The target is the retrovirus-related Pol polyprotein from transposon TNT 1-94 (NPAAA clade), possibly a single domain of it.

Target sequence (residues cited without a prefix): MDNYPNISSYCQELKTLSDQLSNVGAPVSNQRLVLQLIAGLNENYDCVATFIQQRNPLPPFYEARSRLILEETRKAKQVTAIAIALLTPPSSPPTVPTMMPLPMDEI

Starting antibody Fv (heavy chain H: and light chain L:, each numbered sequentially): VH: QVQLVESGGGVVQPGRSLRLSCAASGFTLSNYGMHWVRQAPGKGLEWVAIIFLDESFKYYADSVKGRFTISRDNSKNTLHLQMNSLRAEDTAIYYCARVPPDDDDYGGHIYMDVWGQGTTVTVSS VL: QSVLTQPPSVSEAPRQRVTISCSGSSSNIGSNGVNWYQQFPGKAPKLLIYYNNKRPSGVSDRFSGSKSGTSASLAISGLQSEDEAYYYCAAEDYSKLKEVFGGGTKLTVL

Modelled complex:
Amino acid sequence: MDNYPNISSYCQELKTLSDQLSNVGAPVSNQRLVLQLIAGLNENYDCVATFIQQRNPLPPFYEARSRLILEETRKAKQVTAIAIALLTPPSSPPTVPTMMPLPMDEI
Amino acid sequence: QVQLVESGGGVVQPGRSLRLSCAASGFTLSNYGMHWVRQAPGKGLEWVAIIFLDESFKYYADSVKGRFTISRDNSKNTLHLQMNSLRAEDTAIYYCARVPPDDDDYGGHIYMDVWGQGTTVTVSS
Amino acid sequence: QSVLTQPPSVSEAPRQRVTISCSGSSSNIGSNGVNWYQQFPGKAPKLLIYYNNKRPSGVSDRFSGSKSGTSASLAISGLQSEDEAYYYCAAEDYSKLKEVFGGGTKLTVL
């Protein structure tokens, strides 16, 4: 994960490797793929990773990926909100961006 | 046999509401990601909404966000689409579709393996 | 408009072979499997090909799929009049968190 600019790129590589294994007759189960996805995450994703790992059965890869991308988006909005709050004069209430997940229809 | 059957379509005036249902048989609906996809007359397929295995995890197309709500009723094995503030451009055949679980050798690929027959929604004044 | 690009129509004589192209990008076809759906007039779409070249049970081996780079192709050999339909390509798009569709291709059997 640390060698990738974002979650999307990390997931693309993992999915590409899984597809290559399937094409040569060595398919990867969803459980194994999702566990590998989690294992490559950095500590910033520990909470979401724990949430995904506690599911029984584990979610499909596409659901786990979607959660991670949305967490990435939420963290980026939090950083922006903190920067705005620090630049806002003390007599003004902090501006807090919406903490909503990135809607799939944004695509 | 695995089957999806939509119902609840009809002819309504703009601004009114409809609730679509999708009854699943031959499988437990809550074990699958589920989509609504629509097709306007003479047009192609347009994705509308998804609900994941975690039912609180949902997404909508921009064109319906704030007006439509996807949900499921596990006790009845049904998927729903609540459509409020309907507009003429919502006129379409609405299909529910199933995303298979990743219990196969293709590692979480998204495709829609089972489609319903569709239910028609016509919004006209 | 549609994220994936397909020709609006193709036509060919009976018993011949036709290909339907589908063009995308690195975030969809380039990184993920391509699916094909068949839709007869007045009917629901039906899964025809999944993960580039796999056929579900009950789909004739006259249908085949392939993918190269950011493009995919559906080939239909031994064309029959019952093959007249719309054909949609689809692929998951990592940048958009959903399956994206082509605009559909109407196949006419002459």

All structures and binding changes here are computed from modelled complexes, not measured.

## Trial 1

The swaps are H:Tyr106Ile + H:Ile110Val + L:Asn32Asp. In the starting design, H:Tyr106 and L:Asn32 graze the target's Lys15, and H:Ile110 packs against Tyr62.

Predicted binding is improved, and this variant becomes the current lead. L:Asp32 forms a salt bridge with Lys15, H:Val110 keeps the Tyr62 contact, and H:Ile106 brushes Val28, which gains a backbone hydrogen bond with H:Gly107. The new charge pair plausibly helps, though no swap is tested alone.

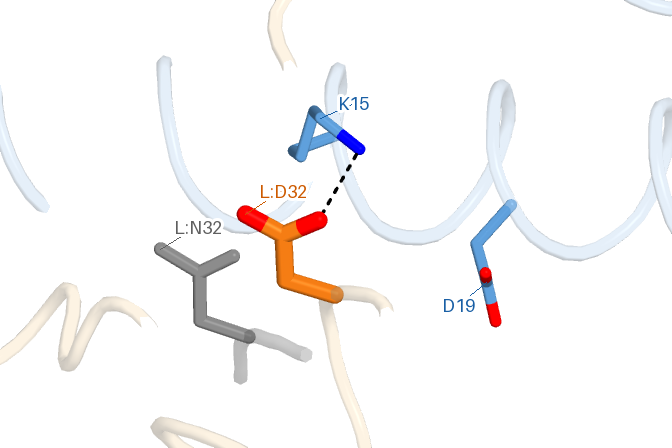
L:Asn32Asp beside Lys15 and Asp19, with the old side chain gray, the new one orange and target residues blue. Dashes in these pictures mark polar contacts in a single prediction; a bond that most other predictions lack is treated as absent in the text.

## Trial 2

This trial tests H:Val110Tyr + L:Asp32Gln + L:Glu92Tyr + L:Leu97Tyr. H:Val110 rests on Tyr62 and L:Leu97 on Ile69, while L:Asp32 and L:Glu92 form salt bridges with Lys15 and Arg65, respectively.

Predicted binding is sharply reduced, and no reliable complex emerges. Removing two acidic partners while adding three bulky rings may cost both charge pairing and fit.

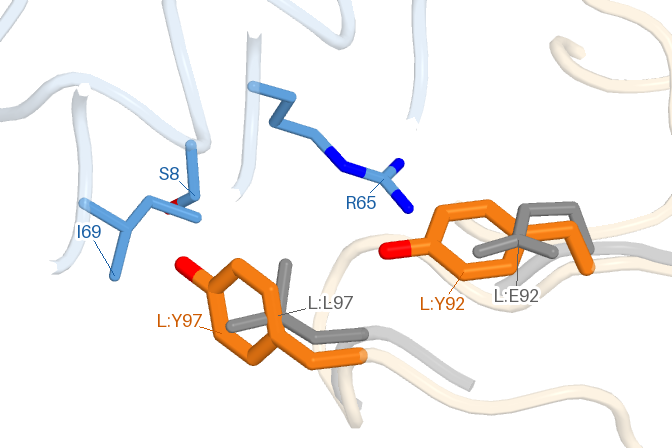
L:Leu97Tyr and L:Glu92Tyr near Ser8, Arg65 and Ile69, overlaid on the earlier design's pose.

## Trial 3

Next comes H:Gly107Asn + L:Tyr51Pro + L:Leu97Ile. H:Gly107 shares a backbone hydrogen bond with Val28, L:Tyr51 hydrogen-bonds to Asp19 and lies against Ser22, and L:Leu97 contacts Ile69.

The variant has greatly reduced predicted binding and cannot be placed with confidence. Losing a flexible glycine or introducing a rigid proline could distort the binding loops.

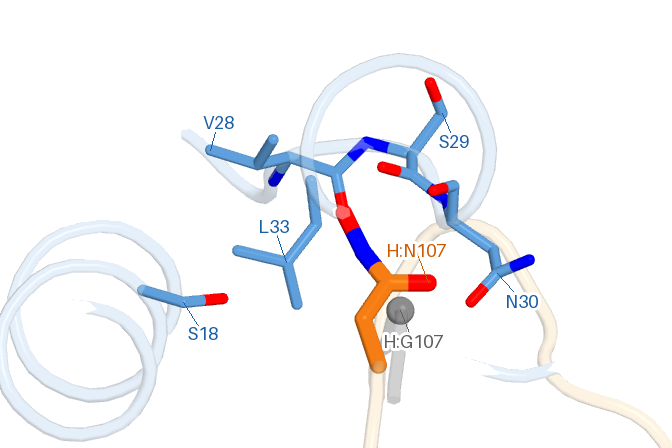
H:Gly107Asn with Ser18, Val28, Ser29, Asn30 and Leu33.

## Trial 4

The single swap H:Val99Leu alters a CDR-H3 residue that only just reaches Tyr62.

Predicted binding is greatly improved, making this the current lead. H:Leu99 packs against Tyr62, probably because its longer side chain closes a gap beside the ring. Elsewhere, H:Tyr59 gains a hydrogen bond to Ser66, and H:Phe57 and L:Ser31 settle against Glu63 and Gln12, although H:Phe52 leaves Ser66.

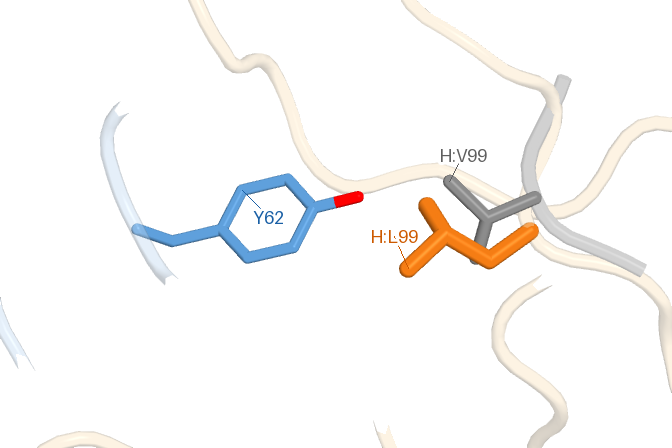
H:Val99Leu beside Tyr62.

## Trial 5

The swaps are H:Phe57Leu + H:Asp103Tyr + H:His109Asn. H:Phe57 covers Glu63, Ser66, Arg67 and Leu70. H:Asp103 has only slight contact with Asn30, as does H:His109 with Lys15 and Tyr62.

Together they reduce predicted binding. H:Leu57 retains only Glu63 and Arg67, H:Tyr103 meets Pro57, and H:Asn109 remains marginal. The H:Gly107 bond to Val28 and the H:Asp102 contact with Asn30 disappear, so a shifted CDR-H3 may contribute.

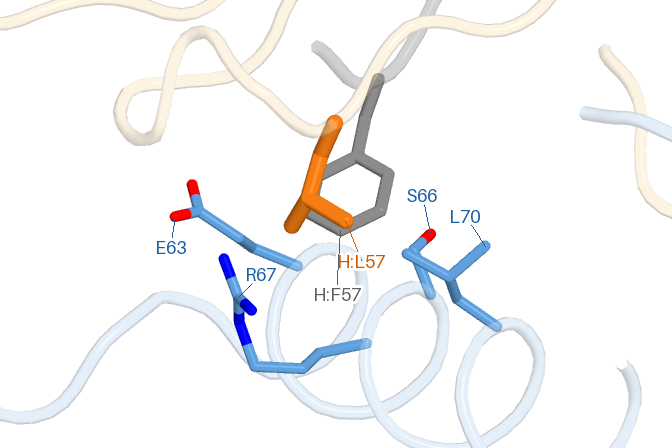
H:Phe57Leu with Glu63, Ser66, Arg67 and Leu70.

## Trial 6

L:Ser31Ala removes a CDR-L1 hydroxyl that hydrogen-bonds to Gln12 and Thr16. The serine also packs against Gln12 and shares a backbone bond with Thr16.

Predicted binding is essentially unchanged, and the current lead stays. Alanine keeps the packing and the backbone bond. The hydroxyl's bonds apparently add little, perhaps because water can replace them.

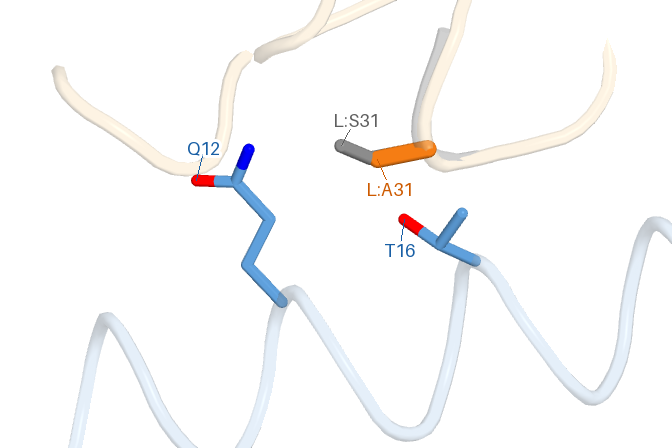
L:Ser31Ala beside Gln12 and Thr16.

## Trial 7

H:Asp103Tyr is now tried alone, replacing the CDR-H3 aspartate that skims Asn30.

The result is reduced predicted binding. The tyrosine finds no stable partner, and the contacts do not explain the loss. This swap may account for part of the decline in trial 5.

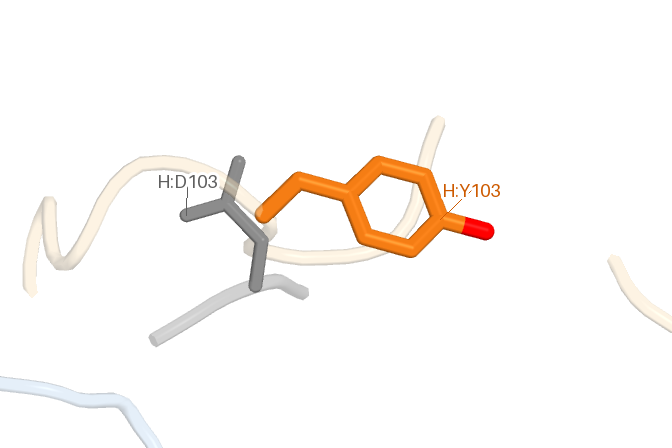
H:Asp103Tyr, with no target residue close enough to draw.

## Trial 8

This trial combines H:Phe57Leu + H:Tyr59Asp + H:Asp105Gly + L:Lys96Pro. H:Phe57 spans Glu63, Ser66, Arg67 and Leu70, and H:Tyr59 hydrogen-bonds to Ser66. H:Asp105 grazes Pro27 and Val28, while L:Lys96 has no lasting contact.

Predicted binding is improved, and all four swaps enter the current lead. H:Leu57 again keeps Glu63 and Arg67, H:Gly105 touches the target only lightly, and neither H:Asp59 nor L:Pro96 engages it steadily. H:Phe52 regains Ser66 and the H:Pro100 backbone bonds to Tyr62, while L:Leu97 leaves Ile69. The benefit may be indirect, through loop shape.

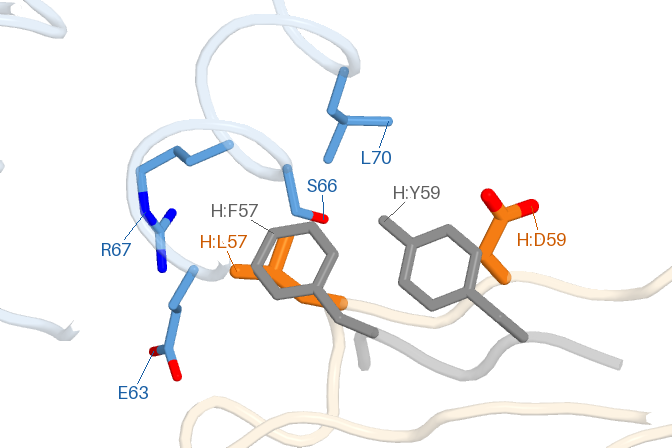
H:Phe57Leu and H:Tyr59Asp with Glu63, Ser66, Arg67 and Leu70.

## Trial 9

The swaps are H:Leu57Val + L:Ser31Trp + L:Tyr94Phe. H:Leu57 contacts Glu63 and Arg67, and L:Ser31 bonds to Gln12 and Thr16. L:Tyr94 lies against Cys11, Gln12 and Arg65, hydrogen-bonding to Arg65 and, through its backbone, to Ser8.

Predicted binding is strongly reduced, with no dependable pose. Since alanine is tolerated at L:31, tryptophan's bulk is a likelier problem there than the missing hydroxyl. Phenylalanine at L:94 also gives up the side-chain bond to Arg65.

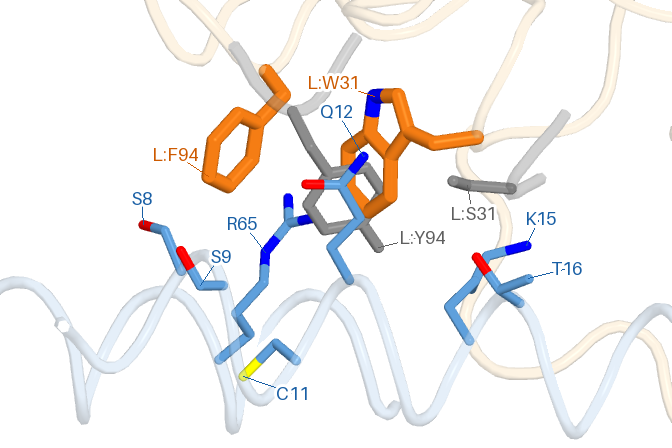
L:Tyr94Phe and L:Ser31Trp near Cys11, Gln12, Thr16 and Arg65.

## Trial 10

Here the variant is H:Leu99Pro + L:Ser31Thr + L:Asp32Phe + L:Tyr51Ser. The original residues engage, in order, Tyr62, Gln12 and Thr16, Lys15, and Asp19 and Ser22.

The set leaves predicted binding much reduced and the pose uncertain. Phenylalanine cannot form the Lys15 salt bridge, and proline may bend CDR-H3 away from Tyr62, but their effects cannot be separated.

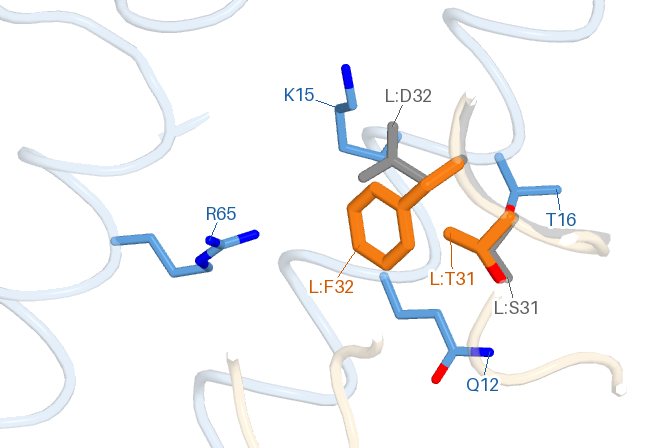
L:Ser31Thr and L:Asp32Phe near Gln12, Lys15 and Thr16, overlaid on the earlier design's pose.

## Trial 11

Three swaps are combined: H:Leu99Phe + H:His109Asn + L:Tyr94Arg. H:Leu99 sits against Tyr62, H:His109 brushes Lys15 and Tyr62, and L:Tyr94 contacts Ser8, Cys11, Gln12 and Arg65.

Predicted binding is severely reduced, and the model settles on no clear arrangement. Arginine at L:94 would bring positive charge near Lys15 and Arg65, and phenylalanine may be too large for H:99.

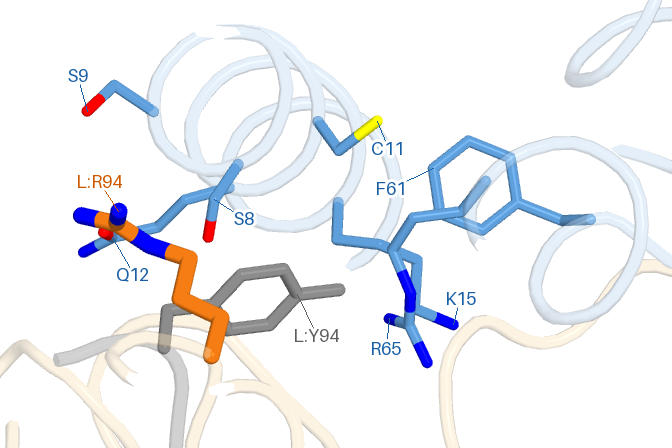
L:Tyr94Arg near Cys11, Gln12, Lys15 and Arg65, overlaid on the earlier design's pose.

## Trial 12

The swaps are H:Leu57Glu + H:Leu99Glu + H:Gly108Ser. H:Leu57 packs against Glu63 and Arg67, and H:Leu99 against Tyr62. H:Gly108 lightly touches Lys15, Asn30, Phe61 and Tyr62.

Predicted binding is reduced by a wide margin. H:Glu57 gains a salt bridge with Arg67, but H:Asp54 trades its own for one with Arg55, and the H:Leu53 and H:Asp54 backbone bonds to Glu63 vanish. H:Glu99 loses Tyr62, the H:Ser108 backbone bonds to Lys15, and L:Asp32 comes close to the like-charged Asp19. The new acids probably disrupt more than they add.

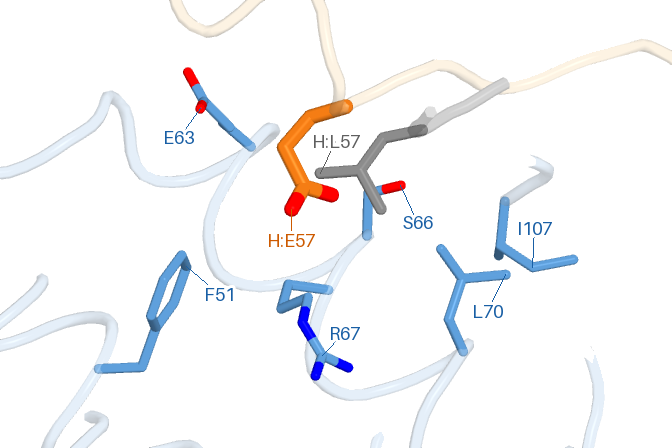
H:Leu57Glu near Glu63, Ser66, Arg67 and Leu70.

## Trial 13

This trial tests H:Phe52Tyr + H:Leu99Asn + H:Asp103Tyr. H:Phe52 lies across Tyr62, Glu63 and Ser66, H:Leu99 contacts Tyr62, and H:Asp103 now has no steady partner.

The combination improves predicted binding and becomes the current lead. H:Tyr52 keeps all three contacts, H:Asn99 packs against Tyr62 and adds a backbone bond to it, and H:Tyr103 reaches Pro57. H:Gly33 also bonds to Tyr62, H:Asp59 bonds to Ser66, and H:Pro101 meets Pro60, though H:Gly107 loses a bond to Lys15. Richer hydrogen bonding around Tyr62 may explain the gain. Given trials 5 and 7, any value of H:Tyr103 appears to depend on context.

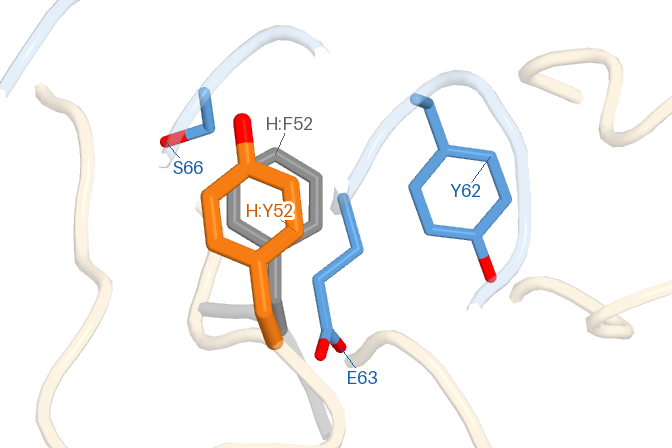
H:Phe52Tyr with Tyr62, Glu63 and Ser66.

## Trial 14

The swaps are H:Gly33Ala + H:Tyr52Phe + H:Asn99Val. All three positions engage Tyr62, with H:Gly33 and H:Asn99 making backbone bonds to it, and H:Tyr52 also covers Glu63 and Ser66.

Predicted binding is reduced. All three replacements pack against Tyr62, but both backbone bonds are lost, as are the H:Asp59 bond to Ser66 and the H:Pro101 contact with Pro60. Nonpolar packing, including a new H:Tyr103 contact with Pro60, apparently does not compensate.

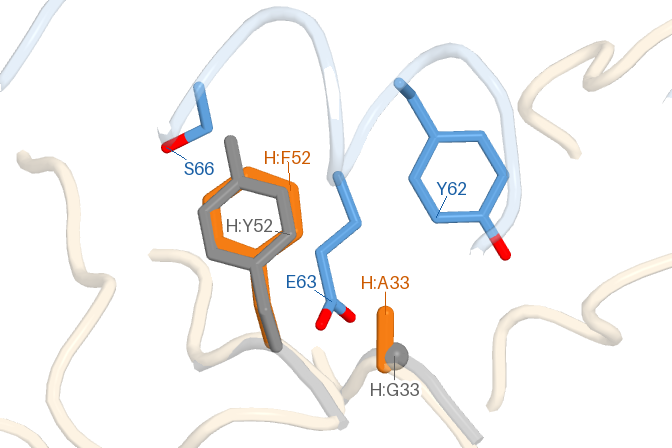
H:Tyr52Phe and H:Gly33Ala with Tyr62, Glu63 and Ser66.

## Best design and target preferences

The trial 13 design is the best overall, with a confidently modelled interface and predicted binding greatly improved over the start. It carries H:Phe52Tyr + H:Phe57Leu + H:Tyr59Asp + H:Val99Asn + H:Asp103Tyr + H:Asp105Gly + H:Tyr106Ile + H:Ile110Val + L:Asn32Asp + L:Lys96Pro.

Final sequence: VH: QVQLVESGGGVVQPGRSLRLSCAASGFTLSNYGMHWVRQAPGKGLEWVAIIYLDESLKDYADSVKGRFTISRDNSKNTLHLQMNSLRAEDTAIYYCARNPPDYDGIGGHVYMDVWGQGTTVTVSS VL: QSVLTQPPSVSEAPRQRVTISCSGSSSNIGSDGVNWYQQFPGKAPKLLIYYNNKRPSGVSDRFSGSKSGTSASLAISGLQSEDEAYYYCAAEDYSPLKEVFGGGTKLTVL

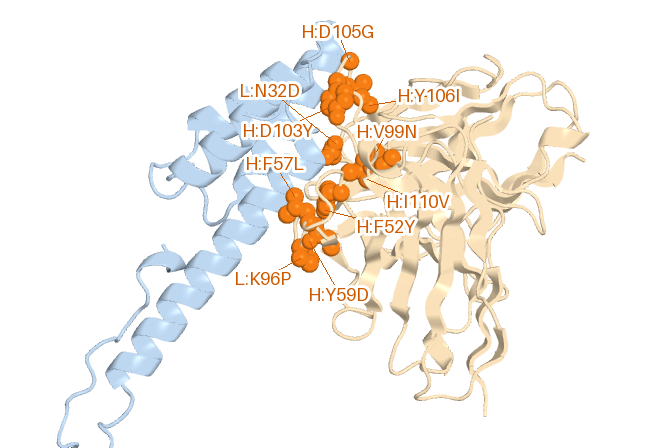
The final complex, with the target pale blue, the binder pale orange and side chains that differ from the start as orange spheres.

The predictions favor close packing around the target's Tyr62, supplied by H:Ile50, an aromatic ring at H:52 and a compact aliphatic residue at H:110, along with backbone bonds from H:Gly33, H:Asn99 and H:Pro100. H:99 suits a medium-sized, uncharged side chain. Leucine there gives the only isolated gain, and asparagine works in combination.

They also favor acidic partners for the target's basic residues: L:Asp32 for Lys15, L:Glu92 for Arg65 and H:Asp54 for Arg67. Glu63 takes backbone bonds from H:Leu53 and H:Asp54, with leucine or phenylalanine packing alongside at H:57. The Gln12 region is served by tyrosine at L:94 and a small residue at L:31.

The predictions disfavor variants that remove the light-chain salt bridges, put bulk at L:31, replace L:Tyr51 or L:Tyr94, alter the glycines at H:33, H:107 or H:108, or place proline, phenylalanine or glutamate at H:99. Each of these comes from combined swaps, so individual blame remains uncertain.